Student: A glutamate on one strand of the target, a MoaF-like domain-containing protein, lies right against this nanobody's backbone. What surrounds it?

Target: MNASTRRPPFAGKTFEVRYDGLTALNAYDEDGRHMRYAITDGPYAGATGEVEYTWQPVAADTYAIAWQEADRATVVHIDDFAAGTSRTFFTAASLDFHRLDGSLRAV

Starting nanobody: ELQLVESGGGLVQAGGSLTVSCAASGRTISGNPVAWSRQAPGKERELVAGIWFADITTYADTVKGRFTISRDNAKNTLYLQMNSLKPEDTAMYYCAAQPPRRRLGTSEFQYWGQGTQVTVSG

Co-folded model of the target and the binder:
């Protein structure tokens, strides 16, 4: 059974992610398919969104989690839930490419 | 349509306390993201505190430990209790609320009050 057909272990849980200049809450829905986020600090504070994501285990307690925003910005997280780290590759709708490294914790 | 009206602002001395309120009408704020933002003269608006999904609260680092956001769903009212006030807390304080939007997409706070002035002297 592939991870894509079962609930990931982070489904139903909410995490705070902190990068330099940006803090967000990522709430993974119980269905293992949808995530809601809120930007709580940084220049985009107050923005929220809902996305449909895909995910794949890449190591023990580490998952690739990817989605596309409605404007086609593309986001890939590499999240280590045991170590509490998050690496994010973000391609904006403008095609600008960003790498963010930060922390991840359950709230 | 949701309307937000702030009140409770005023002049307070440094070290003092003040509570500002935001009365919501037209629709409930229960279950929706709500926040307080502030804007000092010549500065950009800054998020001060928020209540998010699952009633998770967050605070700007500059106010942590001094400010408390709360919501009274029966009164449809949002509060910000401000303690240990400093002159740099002087700003117009706005409450904001998110609509109950669904499905894929991004939204920003769409409903804002007109603000209540907080001035901290000393």
């Amino acid at each position: 059974m592939n991870a894509s057909t079962r609930r990931p272990p982070f489904a139903g849980k909410t995490f705070e992610v902190r990068y330099d200049g940006l803090t967000a809450l990522n709430a993974y829905d119980e269905d293992g398919r949808h995530m809601r986020y809120a930007i709580t600090d940084g220049p985009y504070a107050g923005a929220t969104g809902e996305v449909e994501y895909t995910w794949q285990p890449v190591a023990a307690d580490t998952y690739a989690i990817a989605w596309q925003e409605a404007d086609r910005a593309t986001v890939v997280h590499i999240d280590d839930f045991a170590a509490g780290t998050s690496r994010t590759f973000f391609t904006a709708a403008s095609l600008d490419f960003h790498r963010l490294d930060g922390s991840l914790r359950a709230v | 349509e949701l309307q937000l009206v702030e009140s409770g602002g005023g002049l307070v001395q440094a070290g003092g306390s003040l509570t500002v309120s935001c009365a919501a009408s037209g629709r409930t704020i229960s279950g929706n993201p709500v926040a307080w933002s502030r804007q000092a003269p010549g500065k950009e608006r800054e998020l001060v505190a928020g209540i998010w999904f699952a009633d998770i609260t967050t605070y700007a680092d500059t106010v942590k430990g001094r400010f408390t956001i709360s919501r009274d769903n029966a009164k449809n009212t949002l509060y910000l209790q401000m303690n240990s006030l400093k002159p740099e807390d002087t700003a117009m304080y706005y409450c904001a609320a998110q609509p109950p939007r669904r499905r894929l997409g991004t939204s920003e706070f769409q409903y804002w009050g007109q603000g209540t002035q907080v001035t901290v002297s000393g």

Tutor: That is target E50, numbering each chain sequentially rather than by an antibody scheme. The binder's CDR3 loop runs alongside it, while CDR2 covers a patch around target L25 and A38. All structures and outcomes here are computed, not measured. Each trial makes swaps in the reference, the best binder so far, and is compared with it.

Student: Trial 1 is T58Y+R103N+E108H. In CDR2, T58 rests on target T40; in CDR3, R103 has a backbone hydrogen bond to E50, and E108 grazes G46 and A47. What happens?

Tutor: The variant is predicted to bind far more weakly. It has no reliable pose, so no single swap can be blamed.

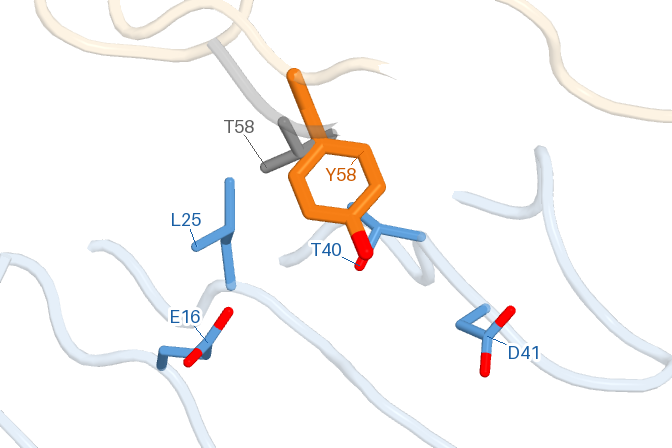
T58Y is shown with the old side chain gray, the new one orange, and target E16, L25, T40 and D41 blue. Throughout, dashed lines are the polar contacts of just the one model drawn; the text follows the consensus of the predictions, so the two can differ.

Student: What about W52E+F53L+R103H? In CDR2, W52 covers target L25, A38 and T40, and F53 covers L25, A27 and R36 through A38. R103 bonds to E50.

Tutor: The predicted effect is strongly negative, with no dependable placement. Both aromatic rings go and a charge arrives, which probably suits this largely nonpolar patch poorly.

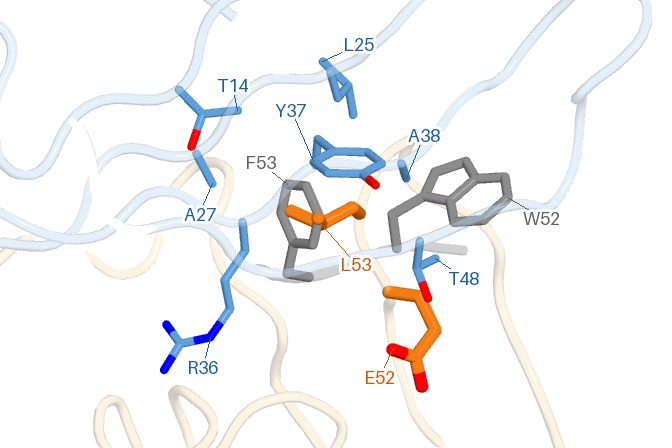
F53L and W52E appear with target L25, A27, R36, Y37 and A38.

Student: And W52G alone, replacing the ring over target L25, A38 and T40?

Tutor: It is far inferior by the score, and its pose is uncertain. Glycine has no side chain, suggesting that the tryptophan's packing helps anchor the binder.

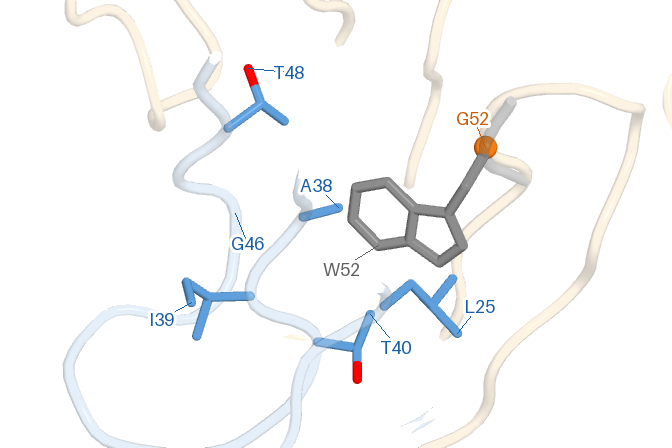
W52G is laid onto the reference pose beside target L25, A38 and T40.

Student: W52M puts methionine over those same target residues. How does it fare?

Tutor: This swap is predicted to be highly deleterious, and no clear pose emerges. A flexible, nonpolar chain apparently cannot replace the broad, rigid ring.

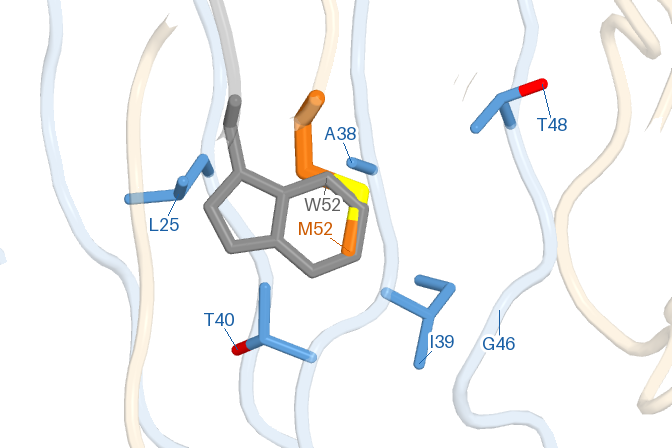
W52M is shown with target L25, A38, T40 and T48.

Student: Trial 5 is G105K+T106Q+F109M, all in CDR3. G105 pairs backbone to backbone with target E50, T106 hydrogen-bonds to Y37 and E69, and F109 lies on G46.

Tutor: Binding is predicted to be much weaker, with no trustworthy geometry. Lysine may crowd the backbone pairing that glycine allows, though the swaps cannot be separated.

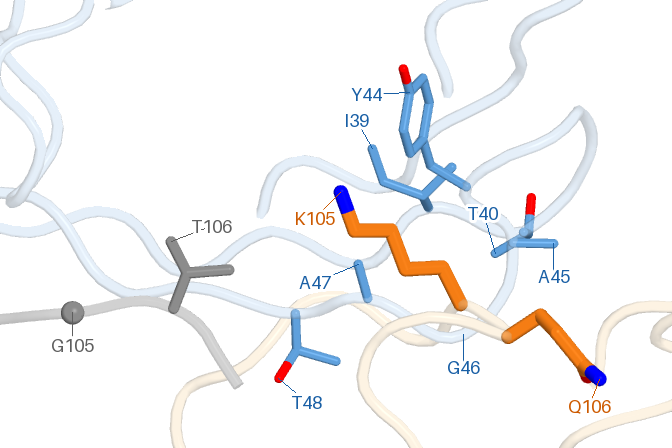
T106Q and G105K are laid onto the reference pose near target Y44 through T48.

Student: How about W52L+I56M+S107Y? W52 covers the target's L25 patch, its CDR2 neighbour I56 touches T14 and L25, and S107 in CDR3 pairs with the backbone of T48.

Tutor: The combination is predicted to be very harmful, and its contacts cannot be assigned. Judging by the single swaps, losing W52 could be enough.

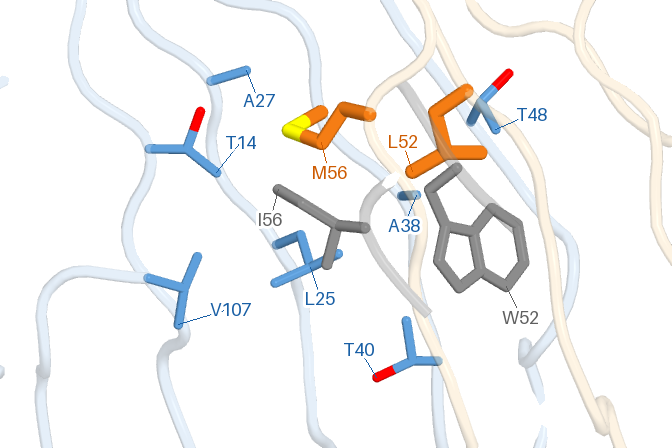
W52L and I56M appear beside target T14, L25, A38 and T40.

Student: Trial 7 is F53V+R103Y+G105H. F53 sits against target L25, A27 and R36 through A38, while R103 and G105 make backbone bonds to E50.

Tutor: By the score it is far inferior, without a settled pose. Valine covers less surface and histidine needs more room than glycine; either might contribute.

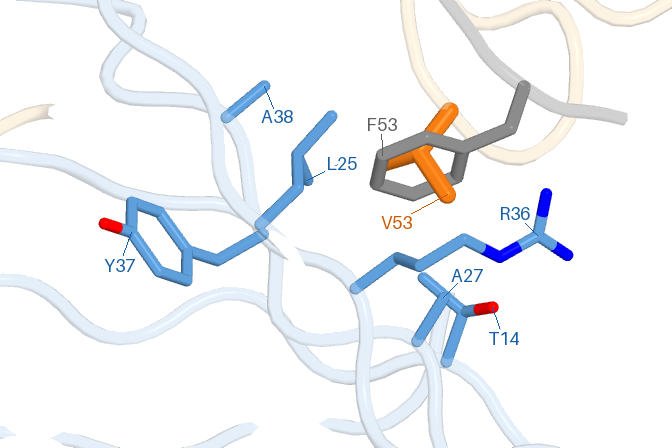
F53V is drawn with target L25, A27, R36, Y37 and A38.

Student: What of W52T+I56F+T106M? W52 and I56 share target L25, and T106 bonds to Y37 and E69.

Tutor: A large negative effect is predicted, with no reliable structure. The missing tryptophan is again a likely cause, and methionine also lacks threonine's hydrogen-bonding hydroxyl.

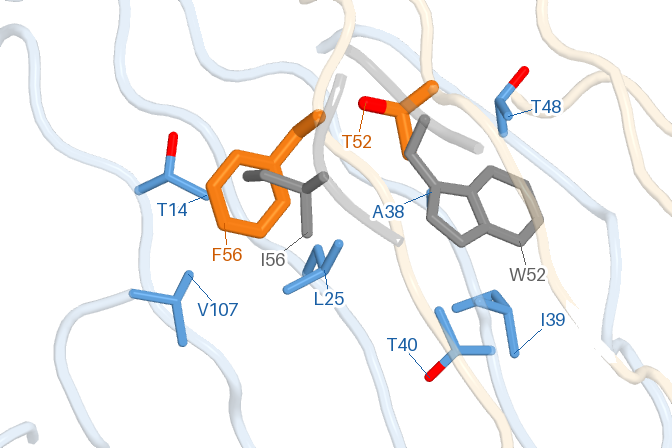
W52T and I56F are shown near target T14, L25, A38 and T40.

Student: Trial 9 is T57P+R103K+Q110E. T57 in CDR2 and Q110 in CDR3 have no lasting target contact, and R103 has its backbone bond to E50.

Tutor: This variant is predicted to bind far more tightly and becomes the reference. P57 and E110 still make no steady contact, K103 only brushes target E50, and S107 loses one bond to T48. The contacts do not explain the gain. Proline might stiffen CDR2, but that is conjecture.

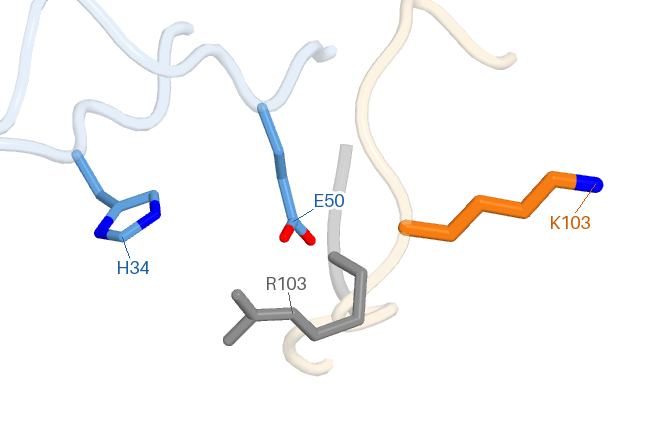
R103K appears with target H34 and E50.

Student: From that reference, what does I56N+P100A+R101Y do? I56 touches target L25; in CDR3, P100 leans on R36 and R101 has a backbone bond to E50.

Tutor: It is predicted to be strongly deleterious, and the pose is unresolved. A polar asparagine beside target L25, or a looser loop without proline, could be responsible.

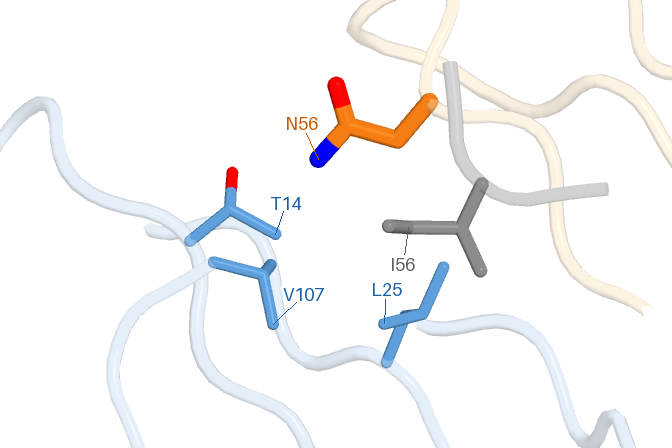
I56N is shown beside target T14, L25 and V107.

Student: And W52F+I56T+P100N? W52 now contacts target L25, A38, T40 and G46, with I56 on L25 and P100 on R36.

Tutor: Much weaker binding is predicted, with no convincing placement. Phenylalanine may be too small to stand in for tryptophan, although the other swaps cloud that reading.

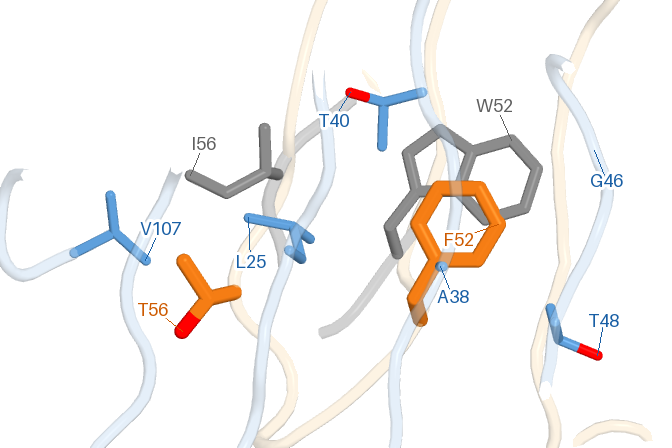
W52F and I56T appear with target L25, A38, T40 and G46.

Student: Trial 12 is T106R alone, replacing the threonine that hydrogen-bonds to target Y37 and E69.

Tutor: The swap is predicted to be beneficial and is carried forward. R106 lies against target E69 and forms salt bridges with E69 and D71, so a long, positive side chain probably suits this acidic pair. Elsewhere, binder W52, I56 and T58 gain packing on target T48, T14 and L25 respectively, while binder N32, P33 and A54 lose contact with R36, T48 and T14.

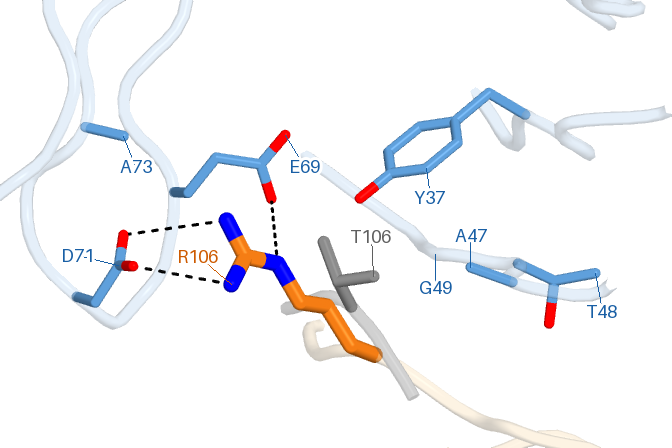
T106R is drawn with target Y37, E69 and D71.

Student: What about A54K+R101P+K103R? A54 in CDR2 now has no steady partner. R101 forms a salt bridge with target E50 but presses against the like-charged R36, and K103 skims E50.

Tutor: It is superior by the score and becomes the reference. K54 hydrogen-bonds to target T14 and the backbone of G12, while P101 only grazes R36. R103 takes over the salt bridge to E50, and binder L104 gains a backbone bond there. Relieved repulsion and the new bonds may both help, but no swap is isolated.

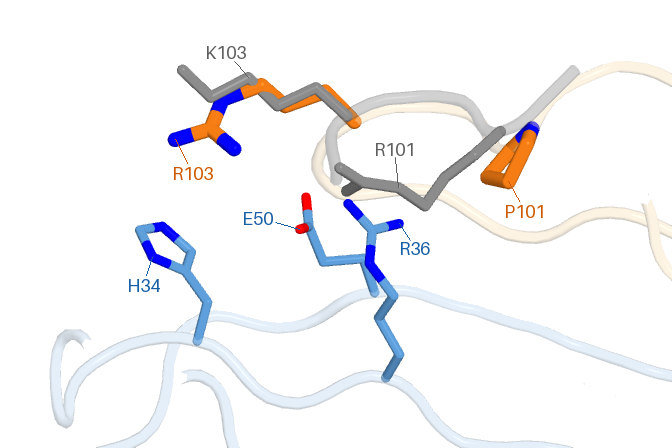
R101P and K103R appear with target H34, R36 and E50.

Student: Trial 14 is P101T+G105Y+R106E. P101 lightly meets target R36, G105 pairs with E50, and R106 bridges to E69 and D71.

Tutor: The predicted effect is large and negative. T101 and Y105 merely brush target T48 and A47 respectively, E106 has no stable contact, and binder L104 loses its hold on E50, V51 and E52. The acidic pair probably repels glutamate, and tyrosine may push the loop off the strand.

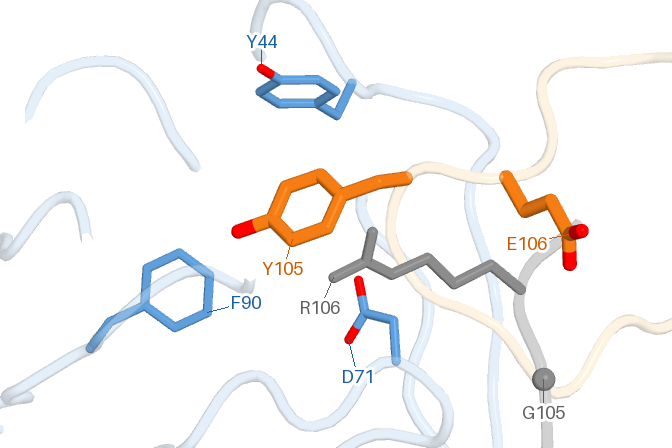
R106E and G105Y are shown near target Y44, D71 and F90, with the old binder laid onto the new pose.

Student: How does K54D+R103K+E108N compare? K54 bonds to target G12 and T14, R103 bridges to E50, and E108 rests on A47.

Tutor: It is predicted to be about neutral, so the reference stays. D54 forms a salt bridge with target R36, K103 and N108 make only glancing contacts, and L104 loses its backbone bond to E50. The new bridge may offset the losses, or these positions may simply be tolerant.

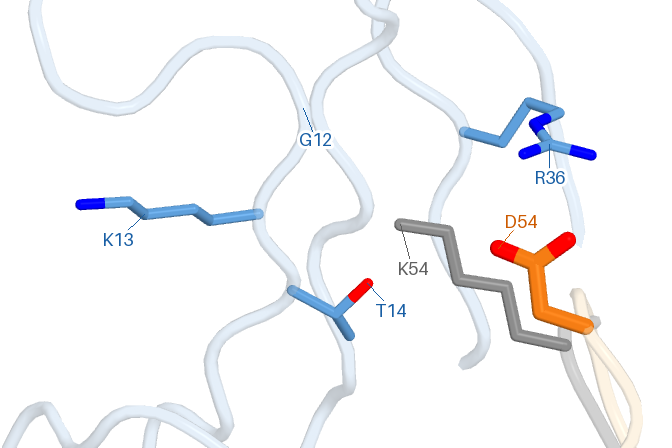
K54D appears with target G12, K13, T14 and R36.

Student: And K54L+G105A+S107D? K54 bonds to target G12 and T14, while G105 and S107 pair with the backbones of E50 and T48.

Tutor: This set is predicted to be very harmful, leaving no credible pose. Leucine cannot make lysine's side-chain bonds, alanine may crowd the strand pairing, and aspartate brings negative charge near an acidic surface. Their shares are unknown.

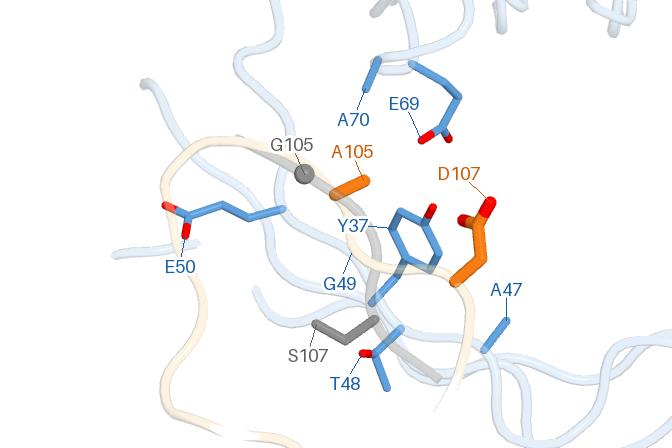
G105A and S107D are drawn with target T48, G49, E50 and E69.

Student: Which design comes out best overall?

Tutor: The one from trial 13, which is predicted to bind far more tightly than the start. It carries A54K+T57P+R101P+T106R+Q110E, with position 103 back to arginine.

Final nanobody: ELQLVESGGGLVQAGGSLTVSCAASGRTISGNPVAWSRQAPGKERELVAGIWFKDIPTYADTVKGRFTISRDNAKNTLYLQMNSLKPEDTAMYYCAAQPPPRRLGRSEFEYWGQGTQVTVSG

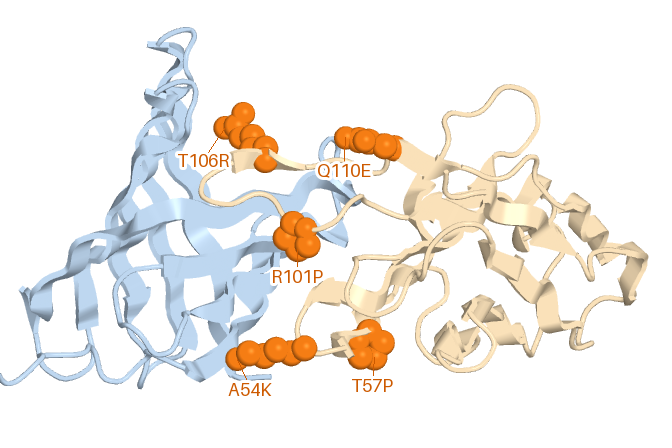
The final complex has the target pale blue, the binder pale orange, and side chains that differ from the start as orange spheres.

Student: So what does this target want from a binder?

Tutor: In CDR2, the predictions favor broad aromatic rings over target L25, A27, A38 and T40. The case is clearest for binder W52; F53 and the nonpolar I56 change only alongside other swaps.

In CDR3, they favor backbone pairing of G105 and S107 with target E50 and T48, with L104 lying on V51 and E52. They also favor arginine at binder position 106, reaching target E69 and D71. Binder positions 54 and 103 seem more forgiving, accepting lysine or aspartate and arginine or lysine respectively in the combinations tried.

The predictions argue against replacing W52 and, less certainly, against any side chain at binder position 105, acidic residues at 106 or 107, and a positive charge pressed against target R36.